The starting design was a 118-residue nanobody directed at a Myxococcaceae protein containing the N-terminal domain of the thiol:disulfide interchange protein DsbD. All structures and binding outcomes here were computed predictions, not measurements.

Target sequence: MDPASLYEVTTEGTSTQVKAGEKGTFVLAIKSKAGAHVSDEAPLKLELKGSQLTPAKEKLVLADSVARKAEGQAFADPRFEVPFTAAAAGKGSLDAKLVFFICTEKLCARQQKTFSLPVEVL

Starting nanobody: QVQLQESGGGLVQAGGSLRLSCAASGYTVSSYATGWYRQAPGKEREFVAAILTSGITAYADSVKGRFTISRDNAKNTVYLQMNSLKPEDTAVYYCAATERGRGDLYYWGQGTQVTVSS

Co-folded model of the target and the binder:
């Protein structure tokens, strides 16, 4: 089984346009498939860099996830919502590197994903 | 009180092997995720390997296939077998433990030096 088939990563909800002087939001969520979960015992790292954009936080860990477990559930799919600012109009980008472990009852495997997201500053 | 005591570090030639031990007290090793981190001079502390509460193991890519983590519940001890050692494995190795659901809160040992010479 390919561990990459056990989850999806989405950046839906990330701002694609912001006005200069205003804040946008970078969004990243991991959605695990049935029988899998993101480990809360092995490390997660999210590194976020802006070009012409300044994220509020550049190095994130699982504790920075805004997702909460529902009562009675063992795991929550992580979700990150990171504000960013832009000083001047023009083209910017957000570059993200995510490392985490996807686990089942039989395995935990290291996963790495990268994203480069354009943001237009008006 | 949670205590972690590392042993087994030392000087070894490249290609050689070492076995690190982490003796735990104040908790049962099967109740926490226990693992190893390392820090080389001038670098951030990095994840090496962990054995999770379920008994499943996780490894950094740089050590997978060379290092093996294991747990002896009767001795309340976690081991790291390090084979095919390289000079870039030179670091202080720390045993670390975390409760499930407290993923940013670790209990740390004092560290043991591993030096791999060419």
């Amino acid at each position: 089984m390919d561990p990459a088939s056990l989850y999806e990563v989405t950046t839906e909800g990330t701002s694609t346009q912001v006005k200069a002087g205003e804040k946008g939001t970078f969004v990243l969520a991991i959605k695990s498939k049935a029988g899998a979960h993101v480990s809360d015992e092995a490390p997660l790292k999210l590194e976020l860099k802006g070009s012409q954009l300044t994220p509020a936080k550049e190095k994130l860990v699982l504790a920075d996830s805004v997702a909460r477990k529902a009562e009675g559930q063992a795991f929550a799919d992580p979700r990150f919502e990171v504000p960013f600012t832009a000083a001047a109009a023009g083209k910017g980008s957000l570059d993200a590197k995510l490392v985490f472990f996807i686990c089942t009852e039989k395995l935990c495997a290291r996963q790495q994903k990268t994203f480069s997201l354009p943001v237009e500053v008006l | 009180q949670v205590q972690l005591q590392e042993s087994g570090g030392g000087l070894v030639q490249a290609g050689g092997s070492l076995r690190l031990s982490c003796a735990a007290s104040g908790y049962t090793v099967s109740s926490y995720a226990t693992g190893w981190y390392r820090q080389a001079p001038g670098k951030e502390r990095e994840f090496v390997a962990a054995i999770l509460t379920s008994g499943i193991t996780a490894y950094a890519d740089s050590v997978k296939g060379r290092f093996t983590i294991s747990r002896d519940n009767a001795k309340n001890t976690v081991y790291l077998q390090m084979n095919s050692l390289k000079p870039e494995d030179t670091a202080v190795y720390y045993c670390a433990a975390t409760e499930r659901g407290r993923g940013d809160l670790y209990y740390w040992g004092q560290g043991t030096q591993v030096t791999v010479s060419s």

Numbering runs sequentially along each chain. The nanobody gathered Ala33 of CDR1, Leu52 and Thr53 of CDR2, and Arg100 of CDR3 around the target's loop residue Glu41. Its Ile56 lay along target residues 105 to 108, while framework Phe47 rested on the target's Pro43 and Phe101. Two more framework residues, Glu44 and Asp61, formed salt bridges with the target's Lys59 and Arg110, respectively. Each candidate was built from and compared with the incumbent, the best design up to that point.

## Candidate 1: position 58

Valine went in place of the nanobody's Ala58, a CDR2 residue that lay against the target's Phe101. The modelled interface improved, making this the incumbent. Valine kept that contact, and its extra carbons probably covered the aromatic ring better. Elsewhere, nanobody Gly101 gained a backbone hydrogen bond to target Asp40, and Ile56 lost touch with target Glu105.

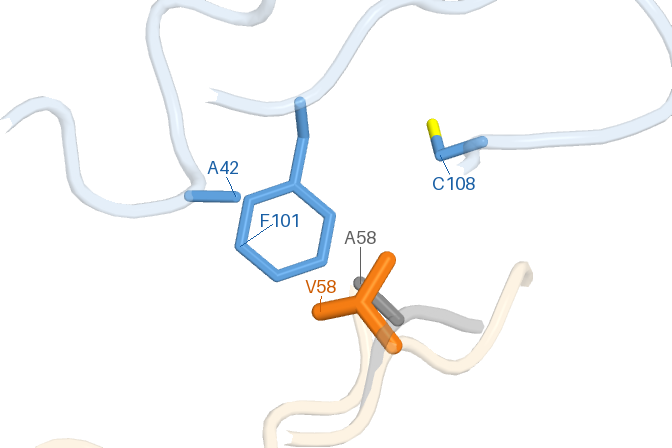
Valine in place of Ala58 near target Ala42, Phe101 and Cys108, with the old side chain gray, the new one orange and target residues blue. The close-ups each come from a single predicted structure, whose polar contacts are dashed; the text follows the consensus of the predictions, so the two can differ.

## Candidate 2: positions 32 and 103

Leucine in place of Tyr32 in CDR1 came with asparagine in place of Gly103 in CDR3. The tyrosine had no steady target contact, and the glycine only grazed the target's Asp40. Predicted affinity rose, and both were carried forward. Leu32 also stayed clear of the target, but Asn103 packed against the target's helical Leu62 and hydrogen-bonded to its backbone. Nanobody Arg100 gained a salt bridge to target Glu41. These contacts may have helped, though neither replacement was tested alone.

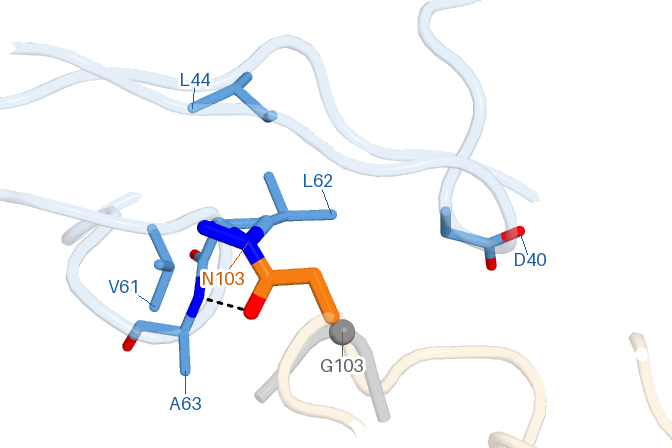
Asparagine in place of Gly103, near target Asp40, Leu62 and Ala63.

## Candidate 3: position 103

Alanine in place of the nanobody's Asn103 removed the side chain that had bonded to target Leu62. This was predicted to be neutral, and the incumbent stayed. Alanine hardly reached Leu62, and Arg100 lost its salt bridge to target Glu41, so neither interaction appeared essential in this setting.

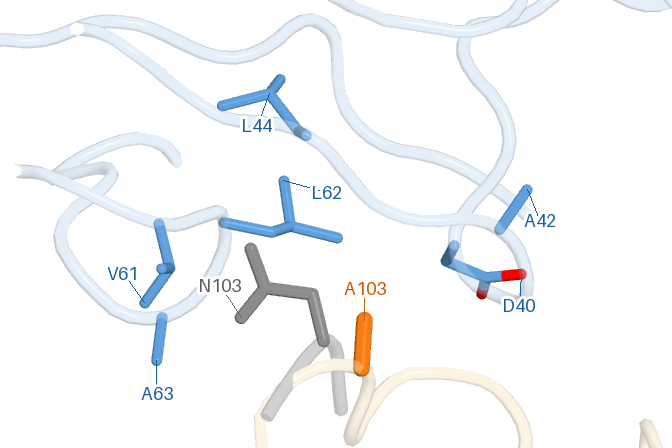
Alanine in place of Asn103, near target Val61, Leu62 and Ala63.

## Candidate 4: positions 33 and 101

The nanobody received valine in place of Ala33, which touched target Glu41, and arginine in place of Gly101, which by now only brushed target Asp40. The candidate ranked lower. Val33 still met Glu41, while Arg101 made a salt bridge and a backbone hydrogen bond with Asp40 but also approached the target's positive Lys69. Charge repulsion or crowding at position 33 could have outweighed the new bonds.

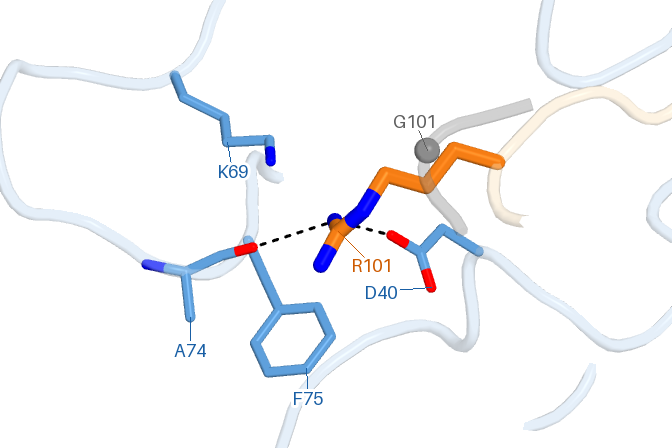
Arginine in place of Gly101, near target Asp40, Lys69, Ala74 and Phe75.

## Candidate 5: positions 56 and 101

Valine in place of Ile56 was paired with leucine in place of Gly101. The isoleucine had packed along the target's Lys106, Leu107 and Cys108, and the glycine had skimmed its Asp40. The modelled interface deteriorated. The shorter Val56 no longer reached Lys106, and Leu101 offered only a faint contact with target Lys69. Lost packing was a plausible cause, but either replacement could have contributed.

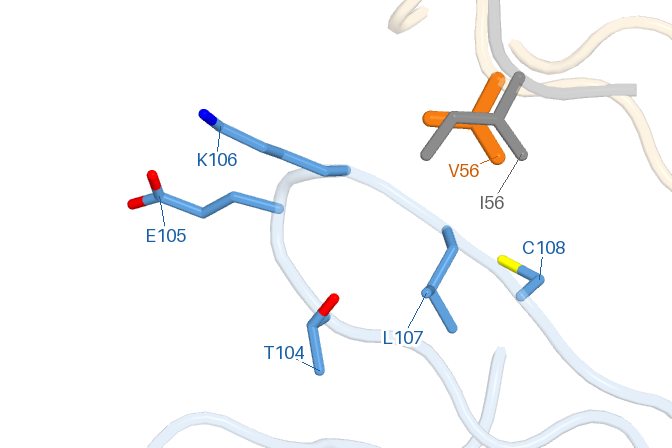
Valine in place of Ile56, beside target Lys106, Leu107 and Cys108.

## Candidate 6: positions 58 and 101

This candidate had phenylalanine in place of Val58, then touching target Phe101 and Cys108, and histidine in place of the nanobody's Gly101, at the edge of target Asp40. Predicted affinity fell sharply. The complex could not be modelled with confidence, leaving no contacts to interpret. A ring may have been too bulky at position 58, although the histidine could not be excluded.

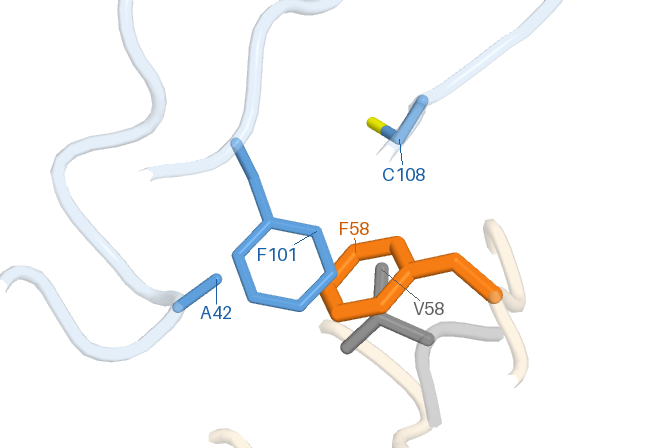
Phenylalanine in place of Val58, near target Ala42, Phe101 and Cys108.

## Candidate 7: position 104

Methionine was tried in place of Asp104, a CDR3 residue resting on the target's Ala63. The ranking held level, so the incumbent remained. Met104 lay across target Asp40, Glu41, Ala42 and Leu62. Nanobody Arg102 formed hydrogen bonds with the backbone of Ala63, while Asn103 stopped packing on Leu62. The gains and losses of this rearrangement may have cancelled.

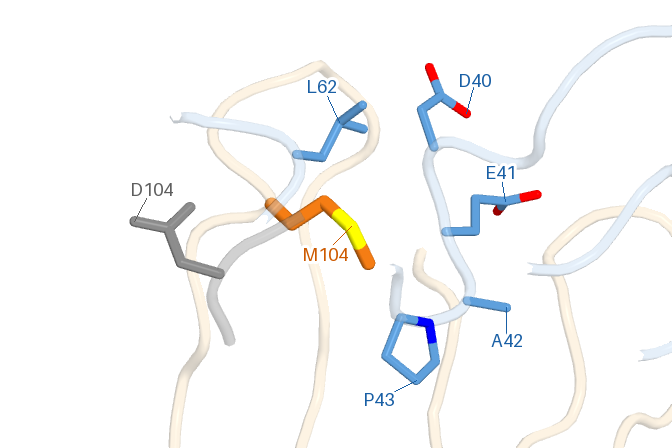
Methionine in place of Asp104 near target Asp40, Glu41, Ala42 and Leu62, with the old binder laid onto the new pose.

## Candidate 8: position 98

Valine in place of Thr98 exchanged a hydroxyl for a methyl group at a CDR3 position in marginal contact with target Glu41. Predicted affinity was essentially unchanged, and valine was not kept. It remained just as peripheral, suggesting that the hydroxyl had contributed little.

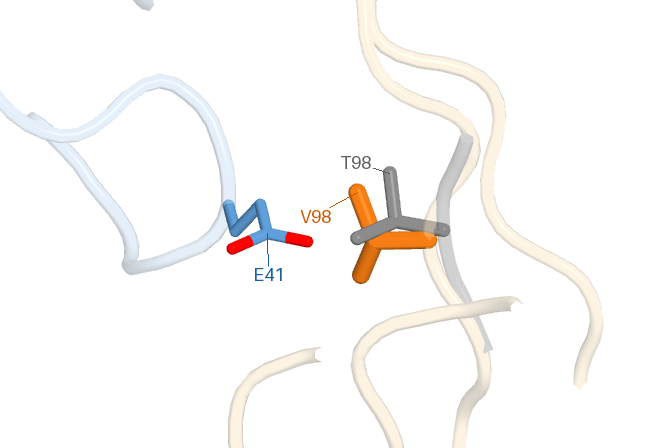
Valine in place of Thr98, near target Glu41.

## Candidate 9: position 101

Alanine went in place of the nanobody's Gly101, which lightly touched target Asp40. The replacement was predicted to be neutral, and glycine stayed. Alanine made the same faint contact, so there was apparently room for a methyl group but nothing for it to gain.

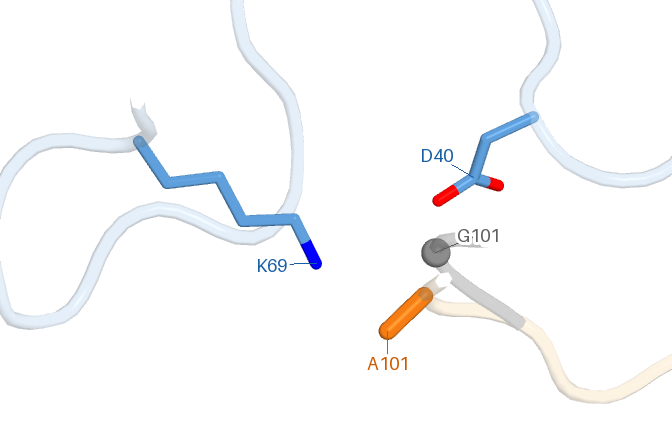
Alanine in place of Gly101, near target Asp40 and Lys69.

## Candidate 10: position 58

Threonine in place of the nanobody's Val58 put a hydroxyl where valine had met target Phe101 and Cys108. This candidate ranked lower. Threonine, nearly the same shape, retained both contacts, which pointed to polarity as the cause. Burying a hydroxyl against nonpolar neighbours costs it favorable interactions with water.

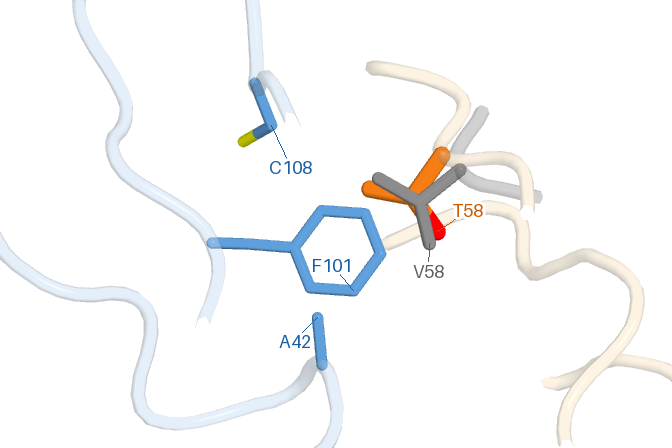
Threonine in place of Val58, near target Ala42, Phe101 and Cys108.

## Candidate 11: positions 33 and 56

Two nanobody side chains were trimmed: glycine in place of Ala33, which packed against target Glu41, and valine in place of Ile56, which spanned target Lys106 to Cys108. The modelled interface deteriorated greatly. Gly33 scarcely reached Glu41, Val56 again missed Lys106, and Arg100 lost its salt bridge to Glu41. Thinner packing at both sites was the likely reason, though their shares could not be separated.

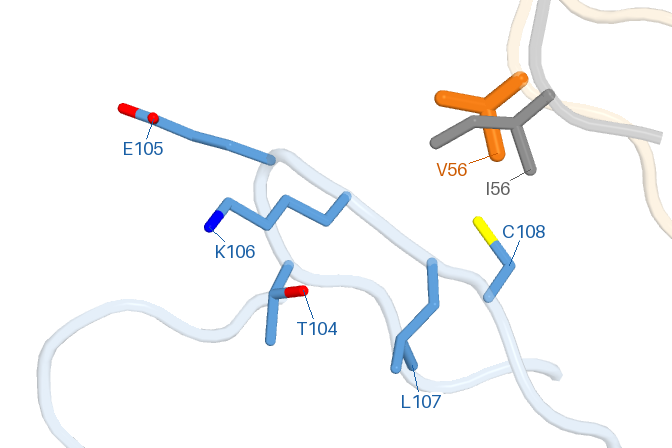
Valine in place of Ile56, alongside target residues Thr104 to Cys108.

## Candidate 12: position 52

Threonine was put in place of Leu52, a CDR2 residue lying against target Glu41. It was predicted to be strongly deleterious. Thr52 still touched Glu41, and nanobody Val58 even gained contact with target Ala42, so the contacts did not explain the drop. Perhaps the larger, nonpolar leucine had filled the space more completely.

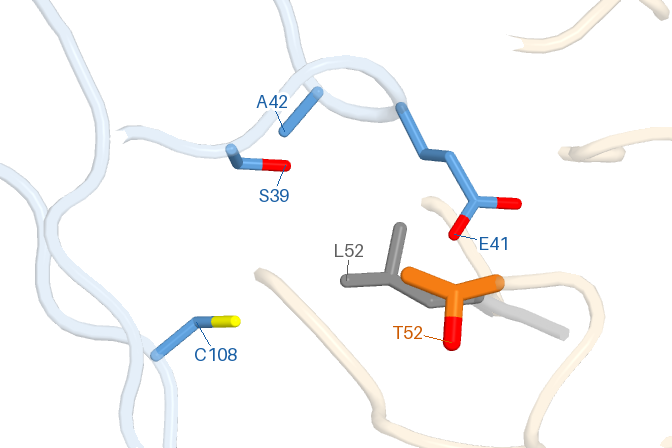
Threonine in place of Leu52, near target Ser39, Glu41, Ala42 and Cys108.

## Candidate 13: positions 58 and 100

Tryptophan in place of Val58 accompanied methionine in place of Arg100. The valine had sat against the target's Phe101 and Cys108, and the arginine had formed salt bridges with its Asp40 and Glu41. The candidate ranked far lower, and no reliable binding pose emerged. Excess bulk at position 58, loss of the positive charge, or both could have been responsible.

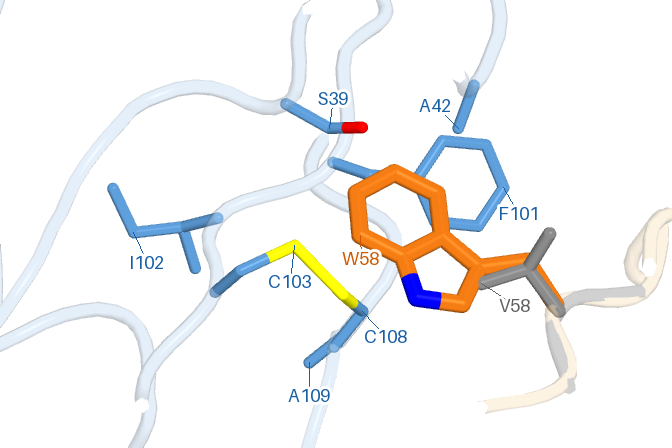
Tryptophan in place of Val58 near target Ala42, Phe101 and Cys108, with the variant laid onto the earlier design's pose.

## Candidate 14: positions 103 and 104

CDR3 received leucine in place of Asn103, which hydrogen-bonded to the backbone of target Leu62, and methionine in place of Asp104, which touched target Ala63. The modelled interface improved, and this became the incumbent. Leu103 only grazed Ala63, while Met104 again covered target Asp40, Glu41, Ala42 and Leu62. Nanobody Arg102 packed on Leu62 and made a backbone hydrogen bond with Ala63, though Val58 lost target Cys108. Since methionine alone had been neutral, leucine seemed to matter, perhaps by shaping the loop, but it was never tested by itself.

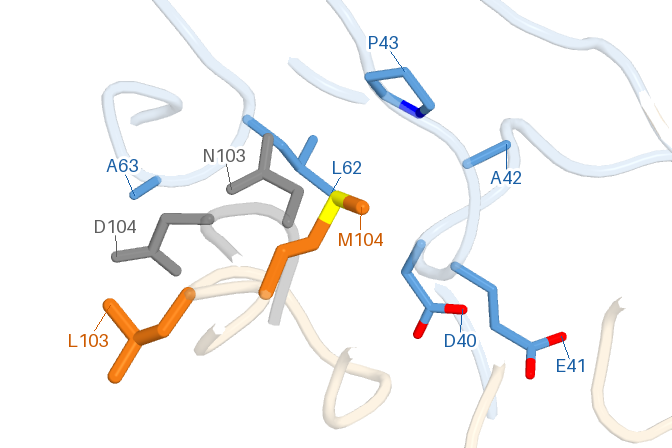
Leucine in place of Asn103 and methionine in place of Asp104 near target Asp40, Glu41, Leu62 and Ala63, with the old binder laid onto the new pose.

## Candidate 15: positions 59 and 101

Phenylalanine went in place of Tyr59, a CDR2 residue barely reaching target Phe101 and Arg110. With it came proline in place of the nanobody's Gly101, whose backbone now hydrogen-bonded to target Asp40. Predicted affinity fell steeply. Phe59 kept the same faint contacts, but Pro101 lost the bonds to Asp40, and nanobody Thr53 lost its backbone bond to target Glu41. Proline, which restricts the backbone and has no amide hydrogen to donate, was the likelier cause, though it was not isolated.

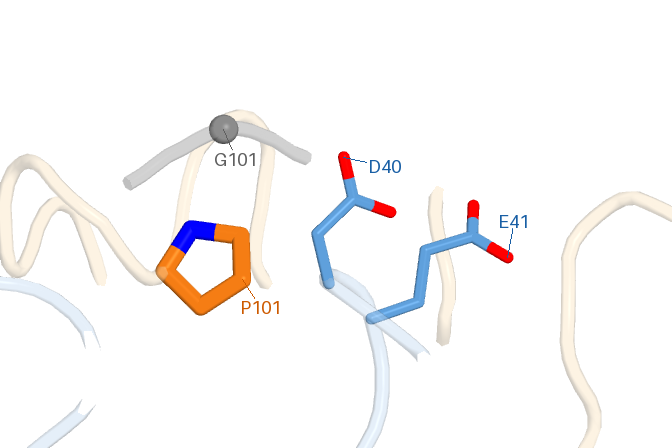
Proline in place of Gly101 near target Asp40 and Glu41, with the old binder laid onto the new pose.

## Candidate 16: position 100

Lysine was tried in place of the nanobody's Arg100, which packed on target Phe75 and formed salt bridges with target Asp40 and Glu41. The replacement was predicted to be deleterious. Lysine still touched both acids but lost the salt bridges and the Phe75 contact. Charge alone seemed insufficient, probably because arginine's longer reach and broad guanidinium group let it engage two carboxylates at once.

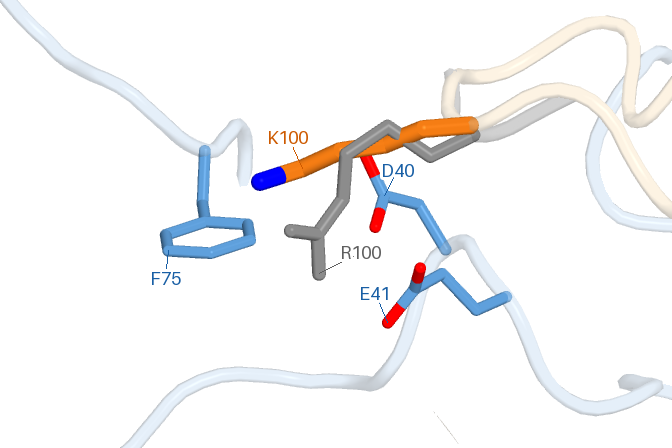
Lysine in place of Arg100, near target Asp40, Glu41 and Phe75.

## Candidate 17: positions 98 and 101

The nanobody took tyrosine in place of Thr98, which skimmed target Glu41, and lysine in place of Gly101, whose backbone bonded to target Asp40. It ranked much lower. Tyr98 packed on both acids and hydrogen-bonded to the Asp40 backbone, but Lys101 made no lasting contact. Nanobody Arg102 lost its hold on target Leu62 and Ala63, and Thr53 lost its backbone bond to Glu41. Either larger side chain might have displaced CDR3.

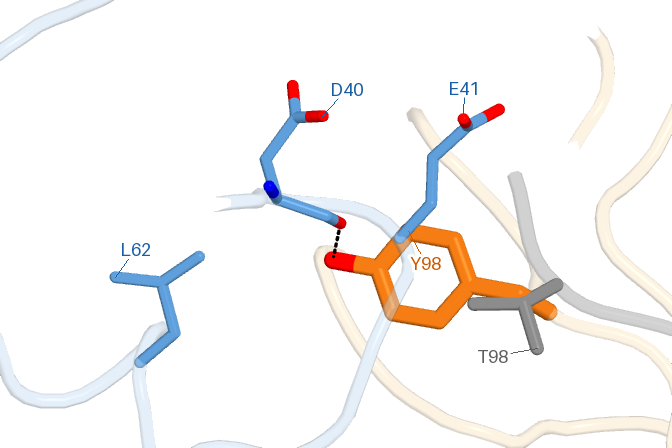
Tyrosine in place of Thr98, near target Asp40, Glu41 and Leu62.

## What the predictions favored

Candidate 14 was the best design, ranking far above the start with a confidently modelled interface. It carried leucine in place of Tyr32, valine in place of Ala58, leucine in place of Gly103 and methionine in place of Asp104.

Final nanobody: QVQLQESGGGLVQAGGSLRLSCAASGYTVSSLATGWYRQAPGKEREFVAAILTSGITVYADSVKGRFTISRDNAKNTVYLQMNSLKPEDTAVYYCAATERGRLMLYYWGQGTQVTVSS

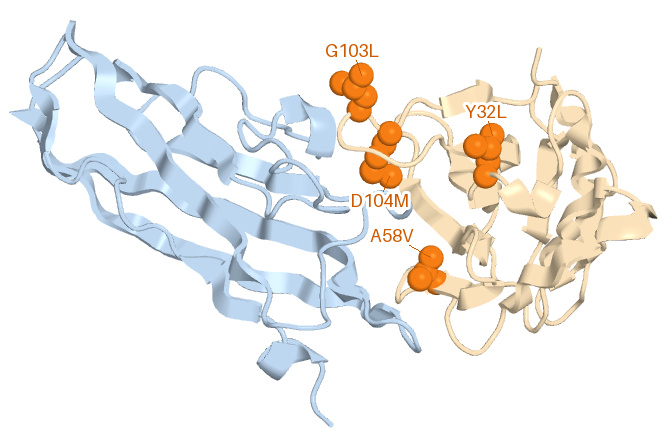
The whole final complex, with the target pale blue, the nanobody pale orange and side chains that differ from the start as orange spheres.

The predictions favored a binder that enclosed the target's Asp40 and Glu41, using arginine at position 100 for salt bridges, leucine at 52 and alanine at 33 for packing, and threonine at 53 for hydrogen bonds. Nanobody position 101 suited glycine, with alanine tolerated in an earlier incumbent. Every candidate with a larger residue there ranked lower, though each carried a second replacement.

Against the target's Phe101 and residues 106 to 108, the models preferred medium-sized nonpolar side chains, valine at 58 and isoleucine at 56. The nanobody's Leu103 and Met104 were favored as a pair near target Leu62 and Ala63. Framework Phe47, Glu44 and Asp61 kept their contacts but were never varied. The predictions argued against threonine at 52 or 58 and lysine at 100 and, less certainly because they came in pairs, against aromatic rings at 58 or 98, shortening 56, and resizing 33.